# Designing a minibinder for a Cellvibrio acetyltransferase

The target is a putative GNAT-family acetyltransferase from Cellvibrio, or possibly one domain of it.

Target sequence: MISLEHAQLRLMTPADLIAVIQIQAEAYVDEMLESQEVIAARLANVADTSWVVECAGQVCAYLVAYLSQANSVTPWGSEFAHKPDADTFYLHDLAVSHRAKGLRMGPWLIAGVFDQMRERGLRRAALVSVQDSQGFWSKLGFRVVDQLAPEQVRHLQTYTGPAVYMQCDL

Starting binder, 64 residues: QRPSFEEQVEQLIELLIKAIARLARSGMSPEEKAKRLPKILEADLKIYEALKEADEERKAAEQQ

This is the structural model for those sequences.
Amino acid sequence: MISLEHAQLRLMTPADLIAVIQIQAEAYVDEMLESQEVIAARLANVADTSWVVECAGQVCAYLVAYLSQANSVTPWGSEFAHKPDADTFYLHDLAVSHRAKGLRMGPWLIAGVFDQMRERGLRRAALVSVQDSQGFWSKLGFRVVDQLAPEQVRHLQTYTGPAVYMQCDL
Amino acid sequence: QRPSFEEQVEQLIELLIKAIARLARSGMSPEEKAKRLPKILEADLKIYEALKEADEERKAAEQQ
């Protein structure tokens, strides 16, 4: 029985990657799926901002993020690492397993991670909203930013379907 | 129930098969496929080694 009462937010390890890949396949259309070597390479680069939620020995959700600069969009499918002089917590990929549906685990995970980022002195978060997720992020305080440099607009266009860049204050 | 090490290895084999099939059916050039294949195999090996280490740690803790 999965519940938030027994949920643990912890850093992701390579042993979690089977579950991460399986959860990604539940949450995203085929065009949005990322290959094993991309996911593993990202974990190697940004393990300190990659989390899972574990419930009763099972991974039920994950978040992959990195430190970036405002108004900077990573092209779809690329490797990434923390950027120098970063002032923005960039959320790349958040997904919750269907096994944990209806528990508000996404907002719970985000709240815990935001507390950690505020403690590190970060004052802004950002993301690219896809697959009609804009409403979810808006409820968490994110707003659309539509004045991006041309290069960043090109990066945004590498995403499948409608995609918007959003930011919020931490 | 937490999956056993053997069940996790079976899941990893299934993921590897899917990744190789996707590569084979992709529109990539033969040269690009040759560059990507080692990366897929390397990632799966790293995951396997992490699963094995986690299993060994769990068994060691059960002996204490």

Every structure here, and every gain, loss or tie, is a computed estimate rather than a measurement.

## Mutant 1

Q: What happens when the binder's second helix receives Ile40Met, Ala43Leu, Lys46Gln and Ala50Ser?

A: By the model, this mutant is far less likely to bind, so the starting design remains the template, the best design so far. In the template, Ile40 and Ala43 rest against target Glu37, Lys46 grazes target Pro14, and Ala50 meets target Pro14 and Ala15. The mutant cannot be placed reliably, so its contacts are unknown.

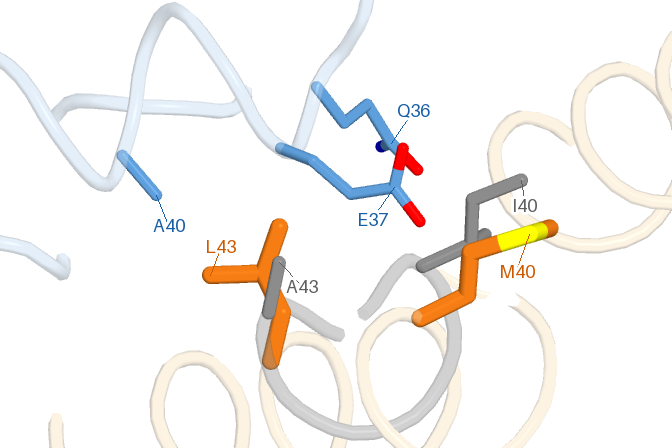
Ala43Leu and Ile40Met near target Gln36, Glu37 and Ala40, with old side chains gray, new ones orange and target residues blue. The close-ups each come from a single predicted structure, whose polar contacts are dashed; the discussion ignores those that don't recur across predictions.

## Mutant 2

Q: How does the binder fare with Gln1Ser in its opening loop and Ala50Gly and Ala54Val in helix 2?

A: It is more likely to bind, by the model, and becomes the template. Ser1 keeps a backbone hydrogen bond with target Gln58. Gly50 only brushes target Pro14 and Ala15, where alanine packed, and Val54 newly grazes that same Ala15. Binder Arg36 loses its salt bridge to target Glu37. These contacts do not explain the gain.

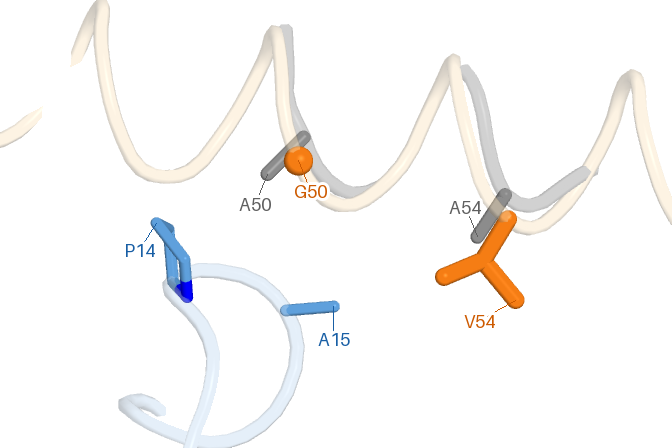
Ala50Gly and Ala54Val beside target Pro14 and Ala15.

## Mutant 3

Q: What follows from Gln11Phe, Leu12Val and Ala19Leu in helix 1, with Ala43Asn in helix 2?

A: Binding becomes much less likely in the model, and no dependable pose emerges. In the template, which stays, Gln11 packs against target Ile18 and Leu12 skims it, while Ala19 grazes target Gln36 and Ala43 meets target Glu37. Larger side chains at binder positions 11, 19 or 43 may crowd the interface.

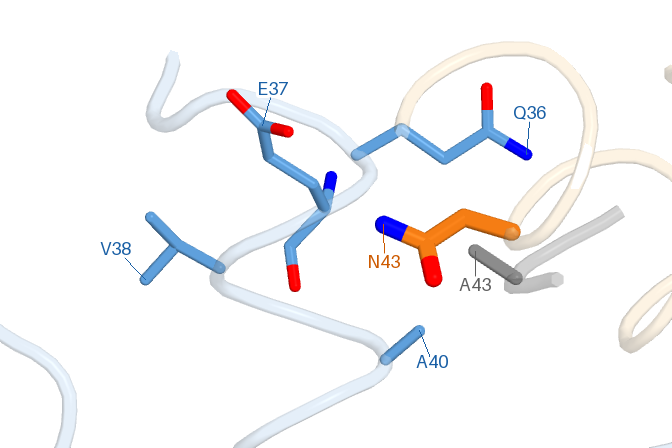
Ala43Asn with target Gln36, Glu37, Val38 and Ala40.

## Mutant 4

Q: What is the effect of Gln11Asp and Leu15Trp in helix 1, with Leu51Ala in helix 2?

A: The model makes this mutant far less likely to bind, and it is dropped. Its pose is uncertain, but all three original residues meet nonpolar target side chains: Gln11 at Ile18, Leu15 at Ile18 and Ile21, and Leu51 at Ala15. Added charge, a bulky ring or lost packing could each unsettle this patch.

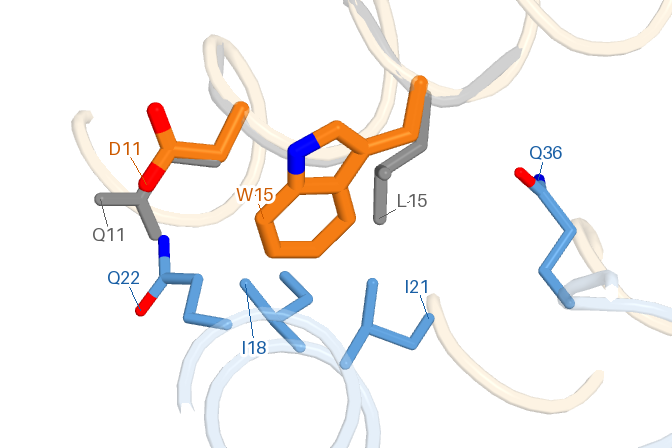
Leu15Trp and Gln11Asp laid onto the template's pose, near target Ile18, Ile21, Gln22 and Gln36.

## Mutant 5

Q: What do Ser1Asn in the loop, Ala19Gln in helix 1 and Ile40Tyr in helix 2 do together?

A: They leave the binder less likely to bind, by the model, so the template stands. Asn1 keeps the bond to target Gln58, and Tyr40 still meets target Glu37. Gln19 reaches further than alanine, packing against target Ser35 and Gln36 and hydrogen bonding to the latter's backbone. Binder Arg36 regains its salt bridge. Added contacts evidently need not improve a prediction.

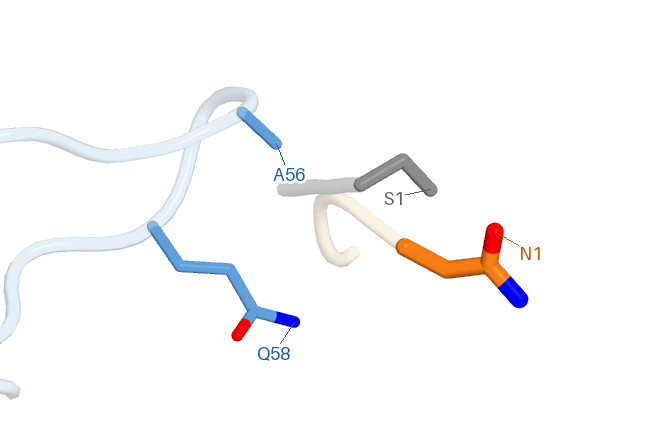
Ser1Asn beside target Ala56 and Gln58.

## Mutant 6

Q: How do Leu15Gly and Arg22Tyr in helix 1 combine with Ile47Lys and Leu51Ile in helix 2?

A: The mutant is far less likely to bind, by the model, and is discarded without a trustworthy pose. In the template, Arg22 only skims target Ser35 and Leu51 meets target Ala15. Leu15 and Ile47 together cover target Leu17, Ile18 and Ile21, so removing one side chain and charging the other plausibly spoils hydrophobic packing.

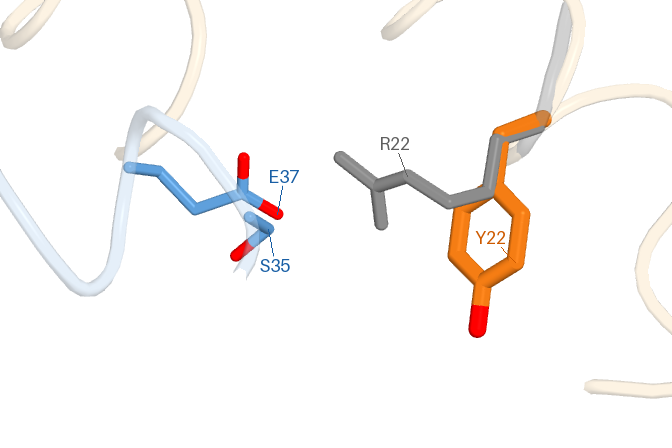
Arg22Tyr laid onto the template's pose, near target Ser35 and Glu37.

## Mutant 7

Q: What does Lys46Tyr, in helix 2, do on its own?

A: It makes binding more likely in the model, and this mutant becomes the template. Lysine only grazes target Pro14 and Ala44, whereas tyrosine packs against both and against target Leu17, Ala40 and Leu43. A broad aromatic ring probably suits this nonpolar hollow better than a flexible, charged chain. The gain comes despite binder Asp44 losing its hydrogen bond to target Gln36.

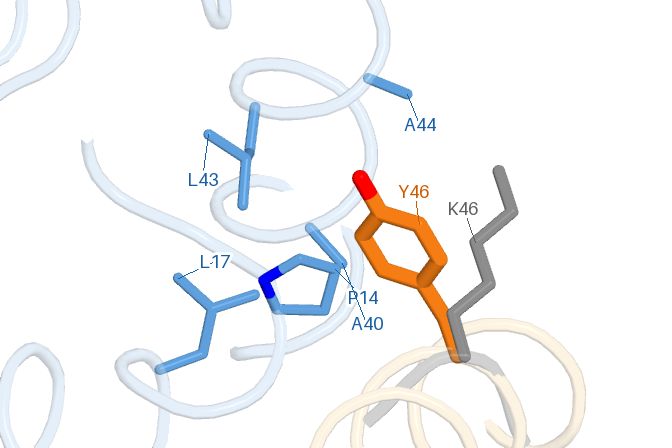
Lys46Tyr among target Pro14, Leu17, Ala40, Leu43 and Ala44.

## Mutant 8

Q: What comes of Leu12Lys in helix 1, with Tyr46Pro and Val54Ala in helix 2?

A: By the model, binding is far less likely, and the template is kept. No reliable complex is predicted. In the template, Leu12 and Val54 only brush target Ile18 and Ala15, respectively. Tyr46Pro is thus the natural suspect, since it removes the ring from the hollow and puts a helix-breaking residue in its place.

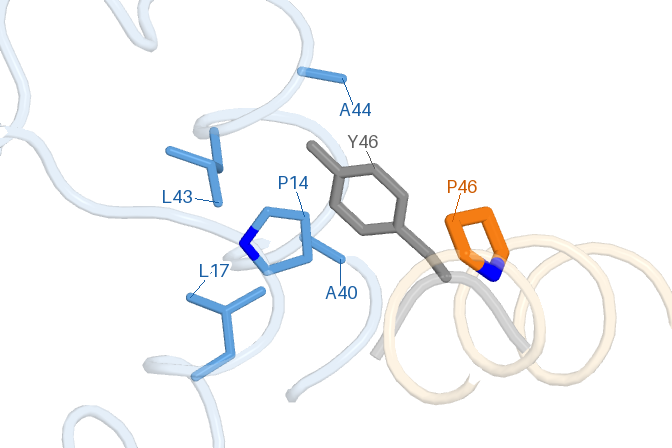
Tyr46Pro laid onto the template's pose, near target Pro14, Leu17, Ala40, Leu43 and Ala44.

## Mutant 9

Q: How does the binder respond to Arg2Pro in the loop, with Lys35Ala and Leu51Val in helix 2?

A: It is about as likely to bind, by the model, and the template is unchanged. Pro2 still meets target Gly57 but lacks arginine's salt bridge to target Glu54. Val51 keeps target Ala15 and loses Ile18, while binder position 35 makes no lasting contact either way. The lost contacts appear dispensable here.

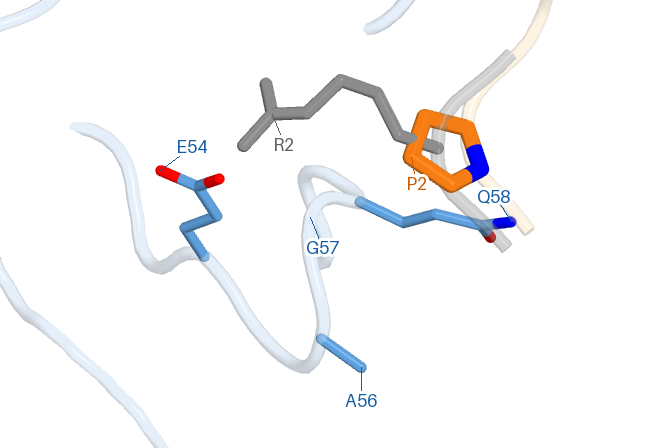
Arg2Pro near target Glu54, Ala56, Gly57 and Gln58.

## Mutant 10

Q: What results from Gln11Phe, Leu15Tyr and Ala19Arg in helix 1, with Tyr46Ile in helix 2?

A: This mutant is much less likely to bind, by the model, and is set aside. Phe11 extends from target Ile18 to Ile21 and Gln22, while Tyr15 trades target Ile18 for Gln36, which binder Ile47 also reaches. Arg19 meets target Ser35 and forms a salt bridge with Glu37. Ile46, however, retains only target Pro14, and the emptied hollow may outweigh the additions.

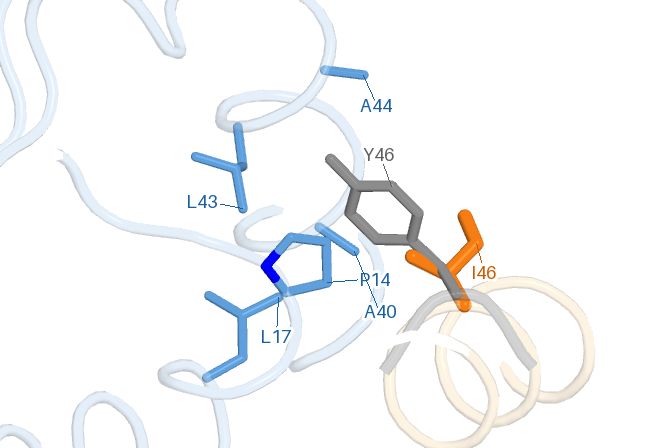
Tyr46Ile with target Pro14, Leu17, Ala40, Leu43 and Ala44.

## Mutant 11

Q: What about Leu15Ile and Arg25Lys in helix 1, with Lys39Arg and Glu56Arg in helix 2?

A: The model rates this mutant more likely to bind, and all four replacements enter the template. Ile15 preserves the packing against target Ile18 and Ile21. Arg39 rests on target Glu37, as lysine did, and adds a salt bridge to target Glu79. Binder positions 25 and 56 still make no consistent contact. The new charge pair may help, but its effect is not isolated.

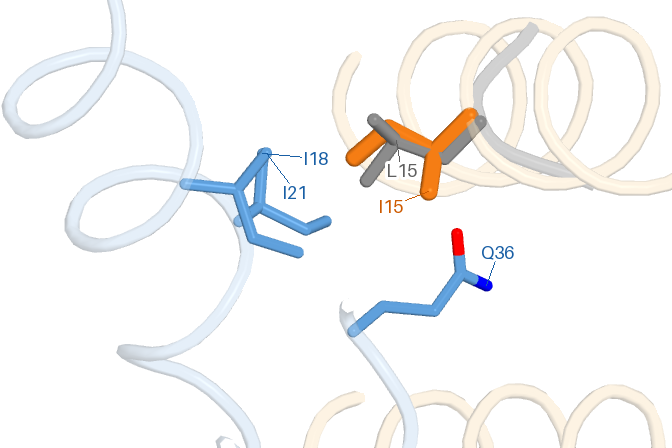
Leu15Ile near target Ile18, Ile21 and Gln36.

## Mutant 12

Q: What happens with Leu16Pro in helix 1 and Gly50Leu and Leu51Lys in helix 2?

A: Binding is far less likely, by the model, and the template stays. The mutant's placement is uncertain. Proline may distort the helix where Leu16 skims target Gln36. Leucine may not fit where Gly50 brushes target Pro14 and Ala15, and lysine brings charge to where Leu51 meets target Ala15 and Ile18.

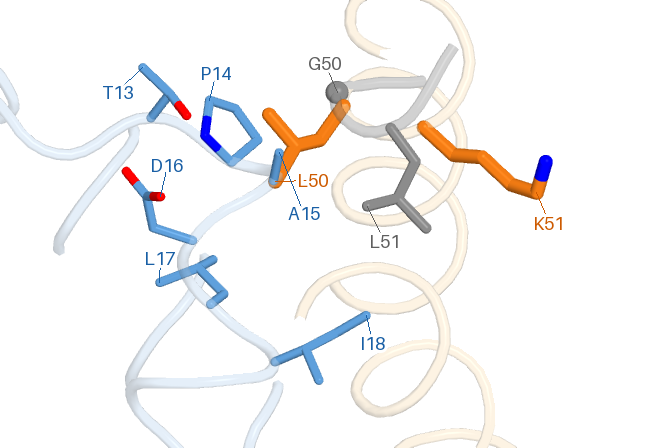
Leu51Lys and Gly50Leu laid onto the template's pose, beside target residues Thr13 through Ile18.

## Mutant 13

Q: How do Asp44Asn, Ile47Met and Leu51Val, all in helix 2, affect the design?

A: The modelled likelihood of binding hardly moves, so none is adopted. Asp44 hydrogen bonds to target Gln36 again in this template, but Asn44 merely grazes it, while binder Ile40 gains a backbone hydrogen bond there. Met47 keeps target Leu17 and exchanges Ile18 for Ile21 and Gln36. Val51 also loses target Ile18. The nonpolar patch seems to accept some rearrangement.

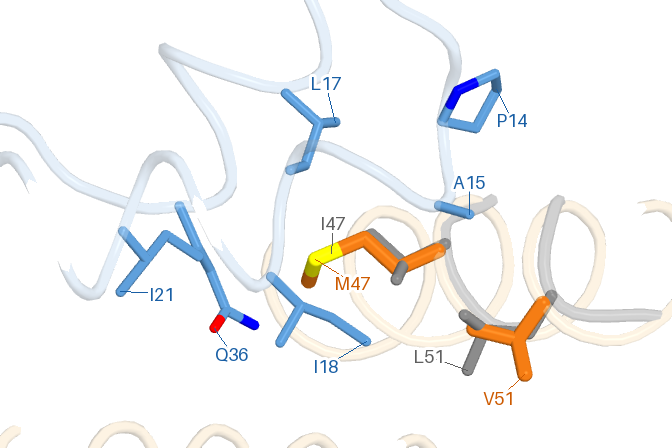
Ile47Met and Leu51Val near target Pro14, Ala15, Leu17, Ile18, Ile21 and Gln36.

## Mutant 14

Q: What is the effect of Gln11Arg in helix 1, with Arg36Tyr, Arg39Ser and Ala43Val in helix 2?

A: By the model, the mutant is far less likely to bind, and it is not kept. Tyr36 loses the template's salt bridge to target Glu37, and Ser39 loses the one to target Glu79 while only brushing Glu37. Val43 adds target Ala40 to Gln36 and Glu37. Arg11 stays against target Ile18, joined by binder Gln8. Lost charge pairing or crowding at binder position 43 could be responsible.

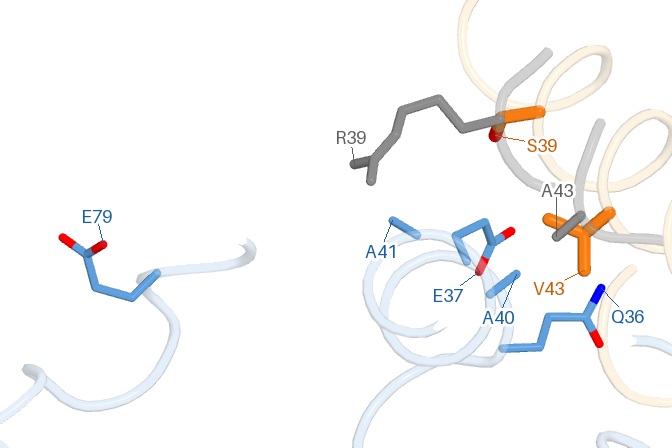
Ala43Val and Arg39Ser near target Gln36, Glu37, Ala40, Ala41 and Glu79.

## Mutant 15

Q: What does Leu51Val, in helix 2, do alone?

A: The mutant is about equally likely to bind, by the model, and the template keeps leucine. The shorter valine holds on to target Ala15 but no longer reaches Ile18. As mutants 9 and 13 suggested, that extra reach seems to matter little.

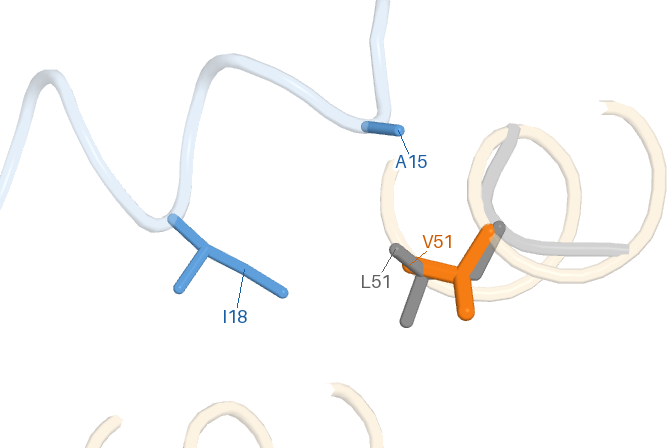
Leu51Val beside target Ala15 and Ile18.

## Mutant 16

Q: How does the single replacement Ile40Arg, in helix 2, fare?

A: It makes binding far less likely in the model, so isoleucine stays. Ile40 only skims target Gln36 and Glu37, whereas arginine packs against Gln36 and hydrogen bonds to it. The contacts do not explain the drop. Since methionine and tyrosine here also appear in poorer mutants, this position may prefer a compact side chain.

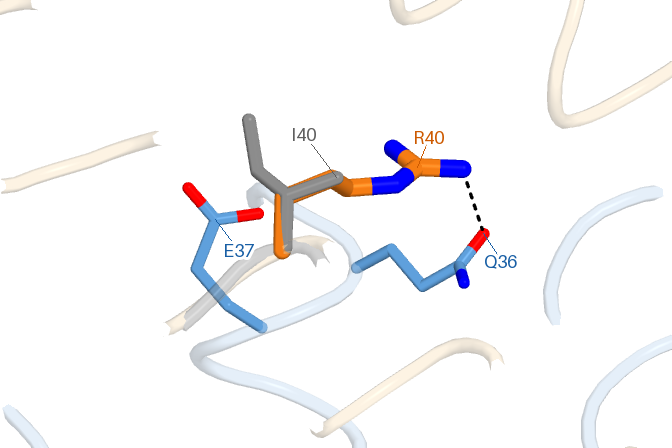
Ile40Arg near target Gln36 and Glu37.

## Mutant 17

Q: What follows from Glu42Ala in helix 2?

A: By the model, binding is about as likely as before, and the template is retained. Neither side chain makes lasting contact with the target, which probably explains why removing this charge matters so little.

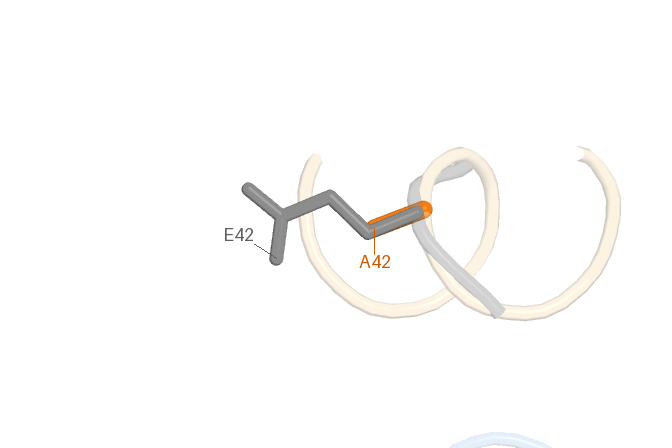
Glu42Ala, with no target residue close enough to be drawn.

## Mutant 18

Q: What does Asp44Gln, in helix 2, change?

A: The predicted likelihood of binding stays about level, and the template keeps aspartate. Glutamine preserves the hydrogen bond to target Gln36 and adds packing against it. A negative charge therefore seems unnecessary here.

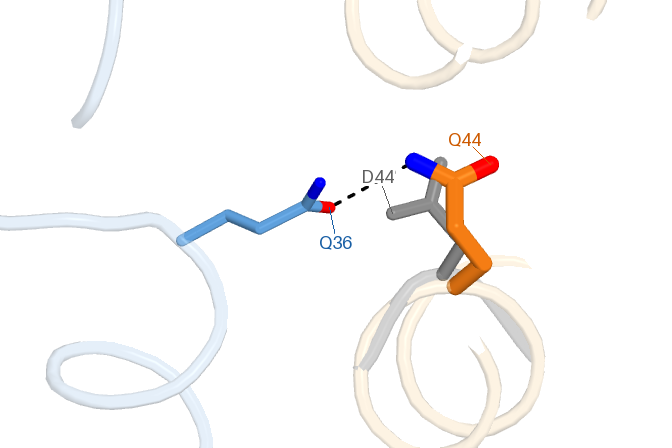
Asp44Gln beside target Gln36.

## Mutant 19

Q: How does Gln11Asn in helix 1 combine with Ala43Leu and Ile47Val in helix 2?

A: The mutant is much less likely to bind, by the model, and the template stands. Asn11 still meets target Ile18, as binder Gln8 now does, and Val47 keeps target Leu17 and Ile18. Leu43 retains target Gln36 but exchanges Glu37 for Ala40. Its bulk may push the helix aside, although looser packing by the two shortened residues is also possible.

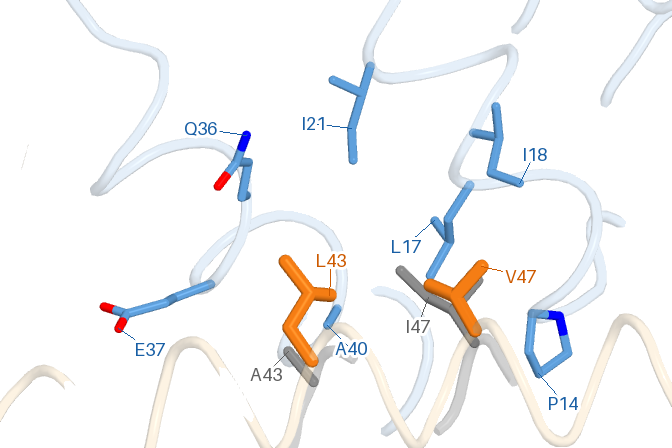
Ile47Val and Ala43Leu near target Pro14, Leu17, Ile18, Ile21, Gln36, Glu37 and Ala40.

## The resulting design

The best design is mutant 11, which carries Gln1Ser, Leu15Ile, Arg25Lys, Lys39Arg, Lys46Tyr, Ala50Gly, Ala54Val and Glu56Arg. By the model, it is far more likely to bind than the starting design, and its interface is predicted with confidence.

Final sequence: SRPSFEEQVEQLIEILIKAIARLAKSGMSPEEKAKRLPRILEADLYIYEGLKEVDRERKAAEQQ

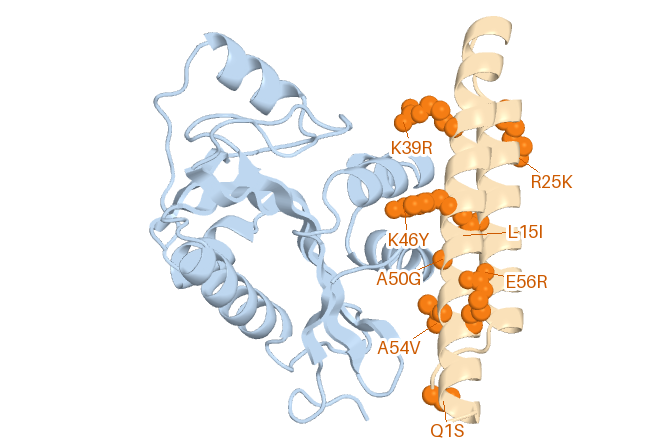
The whole final complex, with the target pale blue, the binder pale orange and side chains that differ from the start as orange spheres.

## What this target wants from a binder

The predictions favor an aromatic ring at binder position 46, where tyrosine fills the hollow formed by target Pro14, Leu17, Ala40, Leu43 and Ala44. This is the only gain traced to a single replacement. They also favor medium-sized aliphatic residues at binder positions 15, 47 and 51, covering target Ala15, Leu17, Ile18 and Ile21, with binder Gln11 alongside. Valine serves about as well as leucine at 51.

Around this core, the favored design pairs binder Arg36 and Arg39 with target Glu37 and Glu79, and offers target Gln36 a hydrogen bond from aspartate or glutamine at binder position 44. The opening loop touches target Glu54, Gly57 and Gln58, though its salt bridge appears optional.

The clearest thing to avoid is arginine at binder position 40. The predictions also lean against enlarging binder positions 19, 43 and 50, replacing Gln11, putting rings or glycine at 15, charging the hydrophobic patch and placing proline within a helix, although these warnings all come from mutants with several replacements.